A phenylalanine, the second of an adjacent pair on a short helix, lay at the centre of the site studied here. The target was a sterol-binding domain-containing protein from Ahrensiaceae, possibly a single domain of it, and the binder was a helical minibinder of 66 residues. All structures and effects came from computational prediction, and none was confirmed by experiment.

Target sequence: MSQTRPADPTVRQIIAAMPERFNAEVAGPLKAIIQFRLDGEQGGEWYADIADGKCALIEGRRDDASITLKMAAATYVDMVMGRITGQNAFFTRKLTYKGDISLAIRLHKLFRPPEAAELEASA

Starting binder sequence: SPKQRKLKALAKLIKKLMAQLKKKAGAGNKEVNEILARVRAFAKKHPNSIEALEFAVQLLKDEIAQ

Predicted starting complex, target first:
């Protein structure tokens, strides 16, 4: 079972920083709901509502998600911290998806890695 | 068509990189063999998606570089 490290940011800190990390120019006219389902400690459900060059992160679940990503919360933290790539997480079954795979693949372009200041401000 | 040529090139590259990774890792590397099986299934599932095939290529390149 994968666990977060004591010095890692929490899932909530990372999620809160996602709108600041959003790249509106890469997104262009994209309109999509990206559902995250994180299992285990610090887990939960959040979705990214992308429209009009803006991204909102809302706690909850949407029936109309363009893609749903499911993984352990610890895997999510490891990916954000650069310990594991999205490709590796997917091909080792740590991350699964349902829906439009092209959105999942584009996530690394839509959201840049967080900076320490962004995680502290969001805490 | 340009799209069809790129898809063919990516499929060929995936086969080449899979062979390289298998040779580097050795026939008995269970973890690598499982990754290769999943890459194969994924490429078969998305044969007409440039993005999906590039995603698989990037995984294979990263694993070979390790």
């Amino acid at each position: 079972m994968s666990q977060t490290r004591p010095a890692d940011p929490t899932v909530r800190q990372i999620i809160a920083a996602m709108p600041e990390r959003f790249n509106a120019e890469v997104a262009g006219p994209l309109k999509a709901i990206i559902q995250f389902r994180l299992d285990g400690e610090q887990g939960g459900e959040w979705y990214a509502d992308i429209a009009d060059g803006k991204c909102a992160l809302i706690e909850g679940r949407r029936d109309d998600a363009s893609i749903t990503l499911k993984m352990a919360a610890a895997t999510y933290v490891d990916m954000v911290m650069g310990r594991i790539t999205g490709q590796n997480a997917f091909f080792t079954r740590k991350l699964t998806y349902k829906g439009d795979i092209s959105l999942a693949i584009r996530l690394h372009k839509l959201f840049r890695p967080p900076e320490a200041a962004e995680l502290e401000a969001s805490a | 068509s340009p799209k069809q040529r790129k898809l063919k090139a990516l499929a060929k590259l995936i086969k080449k990189l899979m062979a390289q990774l298998k040779k580097k890792a050795g026939a008995g590397n269970k973890e690598v063999n499982e990754i290769l099986a999943r890459v194969r299934a994924f490429a078969k599932k998305h044969p007409n998606s440039i993005e999906a095939l590039e995603f698989a290529v990037q995984l294979l390149k990263d694993e070979i570089a390790q």

In the starting model, the binder's second and third helices gathered around target F90 and F91. Target Q87 and N88, R93, and the I101 and I105 pair bordered this aromatic patch. All mutations below were in the binder.

## Mutant 1

The model output for R38->F/V39->L was greatly impaired binding relative to the starting design. In the second helix, R38 had hydrogen bonded to the backbone of target F90 and lain against F91 and R93, while V39 touched F91. Phenylalanine cannot donate that bond, and leucine needs more room than valine. Either might have mattered, but the mutant had no reliable pose to inspect.

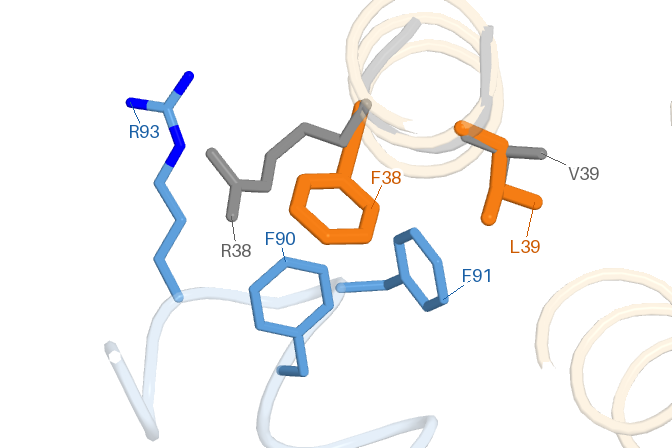
R38->F/V39->L laid onto the earlier pose near target F90, F91 and R93, with old side chains gray, new ones orange and target residues blue. Only one of the repeated predictions is pictured each time, with dashes for its possible hydrogen bonds; the text goes by what most predictions agree on, which may be fewer bonds.

## Mutant 2

R38->E/E51->M was a probable wash in the prediction. E38 gave up the backbone hydrogen bond and the F91 contact, but replaced a like-charge pairing with a salt bridge to target R93. In the third helix, M51 kept the contact that E51 had made with target I105 and also reached S102 and R106. Gains and losses may have cancelled, and neither mutation was retained.

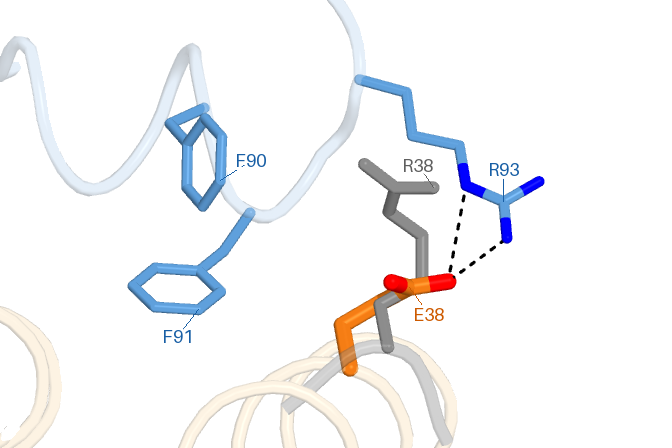
R38->E beside target F90, F91 and R93.

## Mutant 3

For binding to the target, R38->E/E51->H was predicted to be strongly detrimental. No dependable binding mode emerged. This mutant differed from the previous one only at position 51, so alongside E38, the flexible, nonpolar methionine apparently suited the surface near target I105 better than a polar ring.

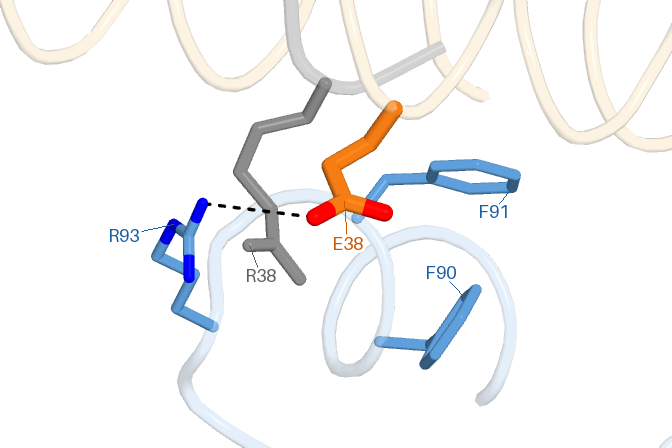
R38->E with target F90, F91 and R93 nearby.

## Mutant 4

The model gave essentially unaltered binding for K22->R. Neither side chain made lasting contact with the target from this position in the first helix, and the positive charge was conserved. The starting design remained the best design so far.

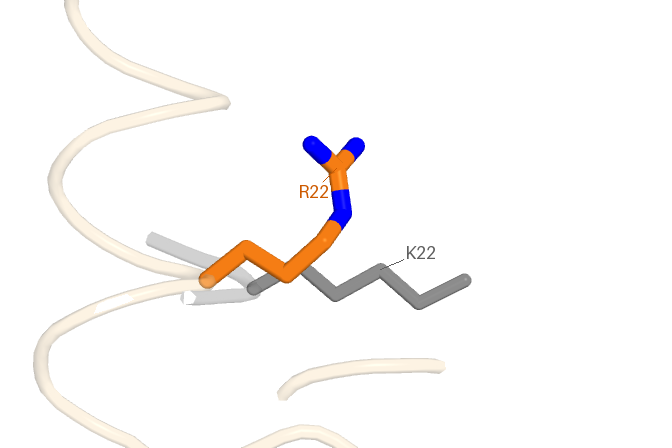
K22->R, with no target residue close enough to be drawn.

## Mutant 5

R38->M was a probable impairment in the model. Methionine rested against target F90, F91 and R93 and removed the like-charge pairing, but it could not hydrogen bond to the F90 backbone. This suggested that packing alone was a poor substitute for a polar interaction here.

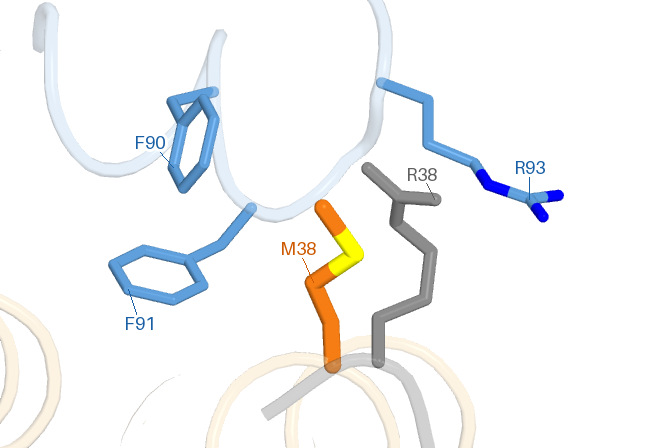
R38->M next to target F90, F91 and R93.

## Mutant 6

F42->Y/L59->K was computed to be highly detrimental to binding. F42 had nestled against target F90, F91 and I101, and L59 against Q87, N88 and F91. The mutant adopted a different pose, with Y42 on I101, S102 and I105, and K59 lying against Y97 and hydrogen bonding to its backbone. Both positions had left F91, perhaps because the added hydroxyl and charge were ill suited to burial there.

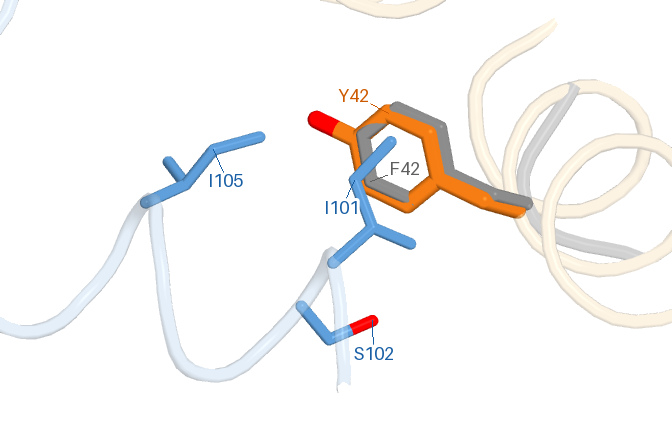
F42->Y with the old binder laid onto the new pose, near target I101, S102 and I105.

## Mutant 7

Model output for R38->Q/E51->W indicated severely impaired binding. The binder could not be placed with confidence. Glutamine has a shorter reach toward the target backbone than arginine, and tryptophan may have been too bulky beside target I105, but the two effects could not be separated.

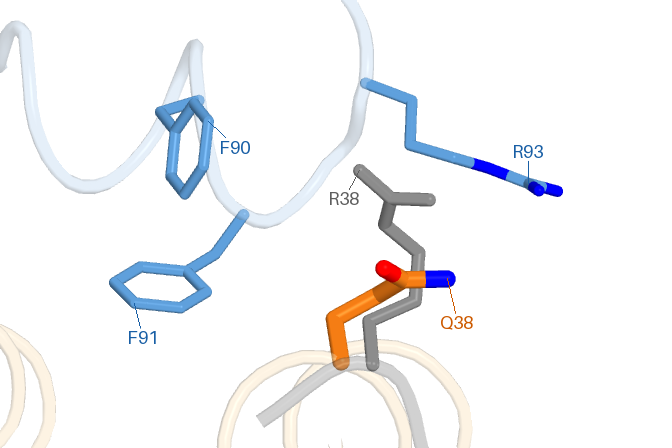
R38->Q beside target F90, F91 and R93.

## Mutant 8

K22->R/A37->G emerged from the prediction as a probable improvement, and both mutations were carried forward in the new best design so far. Neither position touched the target consistently before or after, so their contacts did not explain the gain. Since K22->R alone had been neutral, G37 was implicated, by itself or together with R22. Glycine may have let the second helix adjust locally, as the neighbouring R38 now bonded to the backbone of target F91 instead of F90.

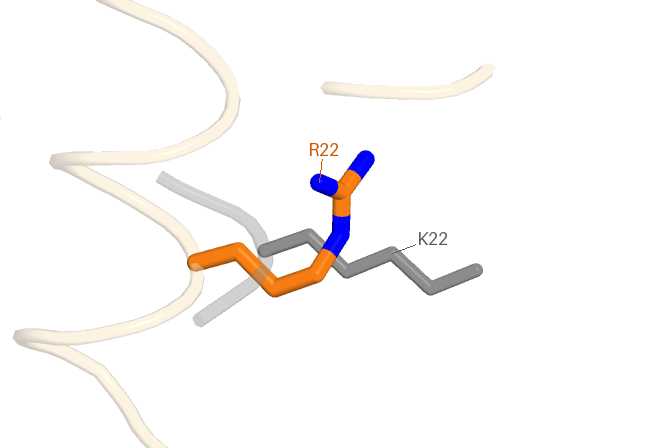
K22->R, with no target residue near enough to appear.

## Mutant 9

For target binding, R38->Y/F42->Y was predicted to be very detrimental compared with the new best design so far. No credible pose was obtained. The mutations removed the arginine that bonded to the target F91 backbone and added a hydroxyl to the ring that had faced F90, F91 and I101. Either could have disturbed the fit.

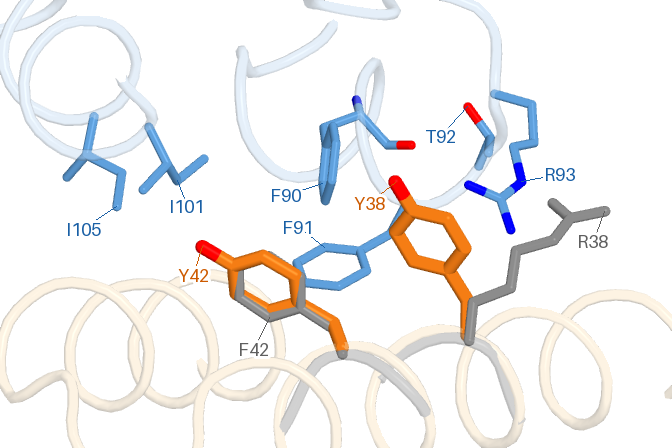
R38->Y/F42->Y laid onto the earlier pose, near target F90, F91, R93 and I101.

## Mutant 10

The model returned impaired binding for A52->G/L59->A. Position 52 only grazed target I105 with either residue. A59 still touched target Q87 and F91 but no longer reached N88. Reduced packing was a plausible cause, although glycine could also have destabilized the third helix.

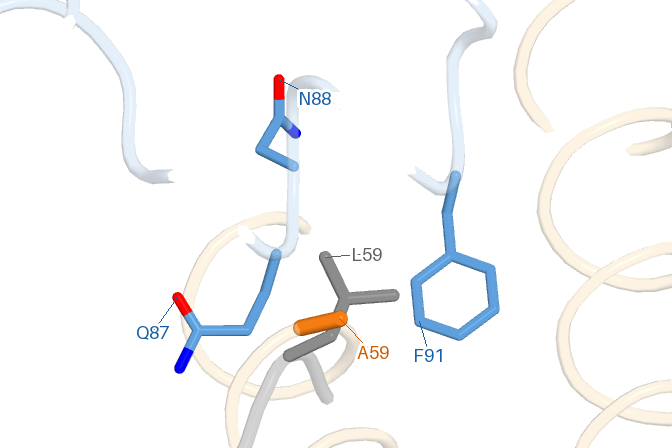
L59->A facing target Q87, N88 and F91.

## Mutant 11

R38->Y was a probable impairment in the model, and a large one. Tyrosine lay against target F90, F91 and R93, but the hydrogen bond to the F91 backbone disappeared. As with methionine, packing did not appear to compensate for the lost polar interaction. This mutation alone could have accounted for the result of mutant 9.

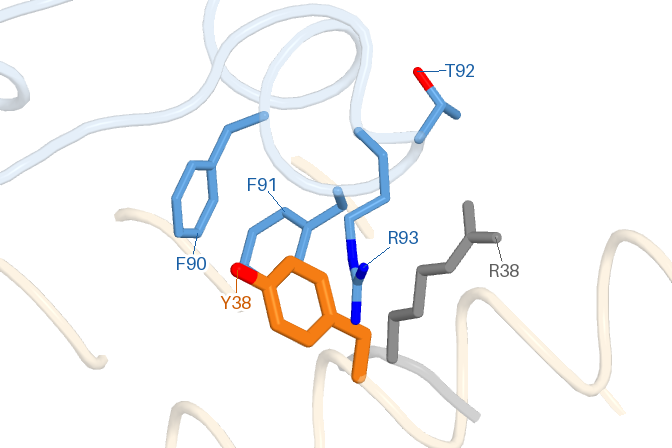
R38->Y among target F90, F91, T92 and R93.

## Mutant 12

For binding to the target, L59->F was predicted to be beneficial, and it was added to the best design so far. F59 met the same target residues as leucine had, namely Q87, N88 and F91. Its broader, flat ring probably covered the two amide side chains and the aromatic ring more fully. The gain came despite the loss of the contact between binder I35 and target T92.

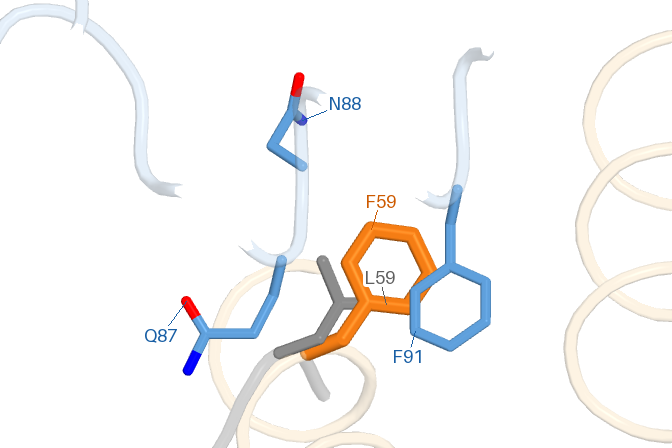
L59->F against target Q87, N88 and F91.

## Mutant 13

Model output for F55->L/F59->M showed much weaker binding than for the F59 design. F55 had spanned target Q87, F90, F91 and I105, whereas L55 fell short of F90. M59 kept the partners of F59, and binder D62 gained a hydrogen bond to target Q87. That bond apparently could not offset the removal of both aromatic rings, whose separate contributions were unresolved.

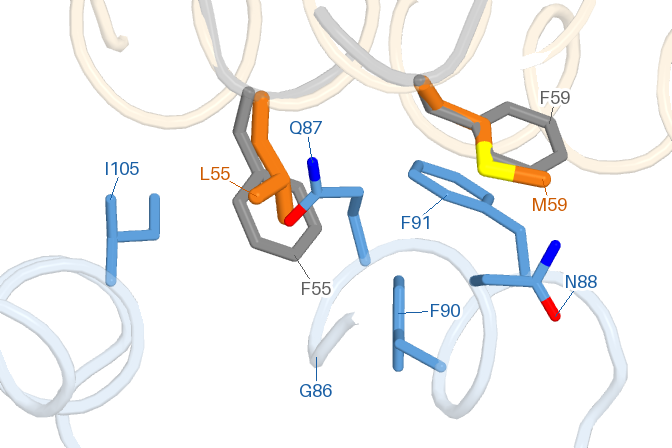
F55->L/F59->M near target Q87, N88, F90, F91 and I105.

## Mutant 14

R38->L/V39->W was, by the prediction, a probable and severe impairment. The mutant lacked a well-defined pose. Leucine could not supply the hydrogen bond from R38 to the target F91 backbone, and tryptophan may have overfilled the space that V39 occupied against F91.

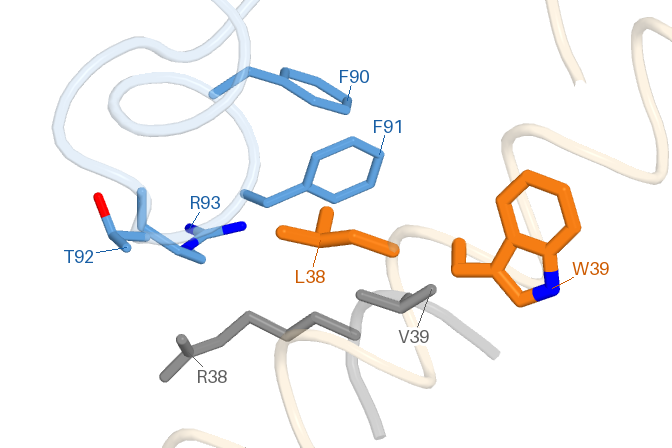
R38->L/V39->W beside target F90, F91, T92 and R93.

## Mutant 15

E51->N/A52->R was computed to be detrimental to binding. E51 had only brushed target S102, I105 and R106, and N51 kept faint contact with S102 and I105. R52 traded alanine's marginal contact with I105 for a salt bridge to target D100 and packing against I101. These new contacts did not explain the decline, though an exposed salt bridge often contributes little.

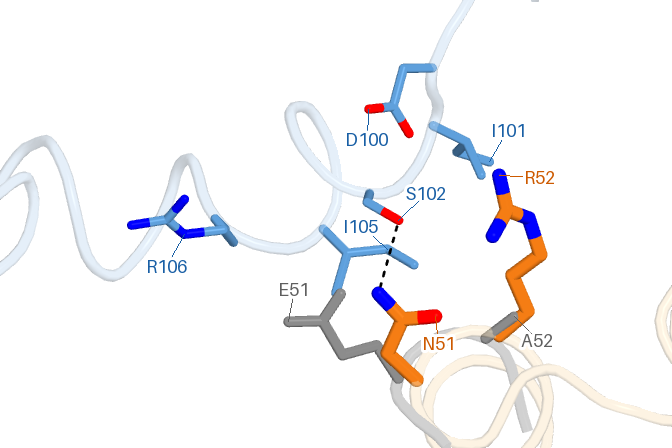
E51->N/A52->R near target D100, I101, S102, I105 and R106.

## Mutant 16

The model indicated greatly impaired binding for F59->M/E63->D. M59 still touched target Q87, N88 and F91, D63 preserved the hydrogen bond that E63 had made to N88, and binder I35 regained contact with target T92. The contacts therefore offered little explanation. Methionine at position 59 was shared with mutant 13, which hinted that the ring mattered, but the shorter acid may also have contributed.

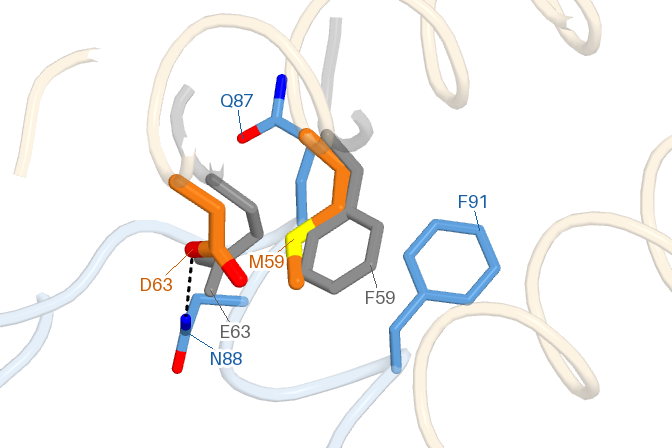
F59->M/E63->D facing target Q87, N88 and F91.

## Final design

The best design overall was mutant 12, carrying K22->R/A37->G/L59->F. It was predicted to bind far better than the starting design, with a confidently modelled interface.

Final binder sequence: SPKQRKLKALAKLIKKLMAQLRKKAGAGNKEVNEILGRVRAFAKKHPNSIEALEFAVQFLKDEIAQ

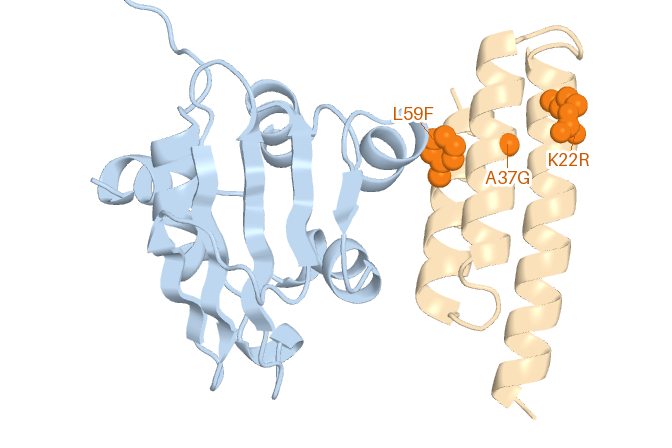
The whole final complex, with the target pale blue, the binder pale orange and the side chains that differ from the start as orange spheres.

The predictions favored a nonpolar, largely aromatic enclosure for target F90 and F91, formed by binder V39, F42, F55 and F59 and extending to target I101 and I105. The evidence was most direct at position 59, where phenylalanine outperformed leucine. Support for keeping valine at 39 and phenylalanine at 42 and 55 came only from double mutants. At the rim, binder H46 rested on target I101, Q58 lay against Q87, and E63 hydrogen bonded to N88.

At position 38, the predictions favored arginine bonded to the target backbone, despite the nearby positive charge of target R93. Glutamate paired with R93 was tolerated alongside M51, but brought no net gain. Away from the interface, G37 with R22 was favored for reasons that remained uncertain.

The modelled results argued against hydrophobic or aromatic residues at 38 and, less directly, against tyrosine at 42, larger residues at 39, rings at 51, and smaller or charged residues at 59. New polar contacts at the periphery did not rescue mutants that had given up aromatic packing around target F91.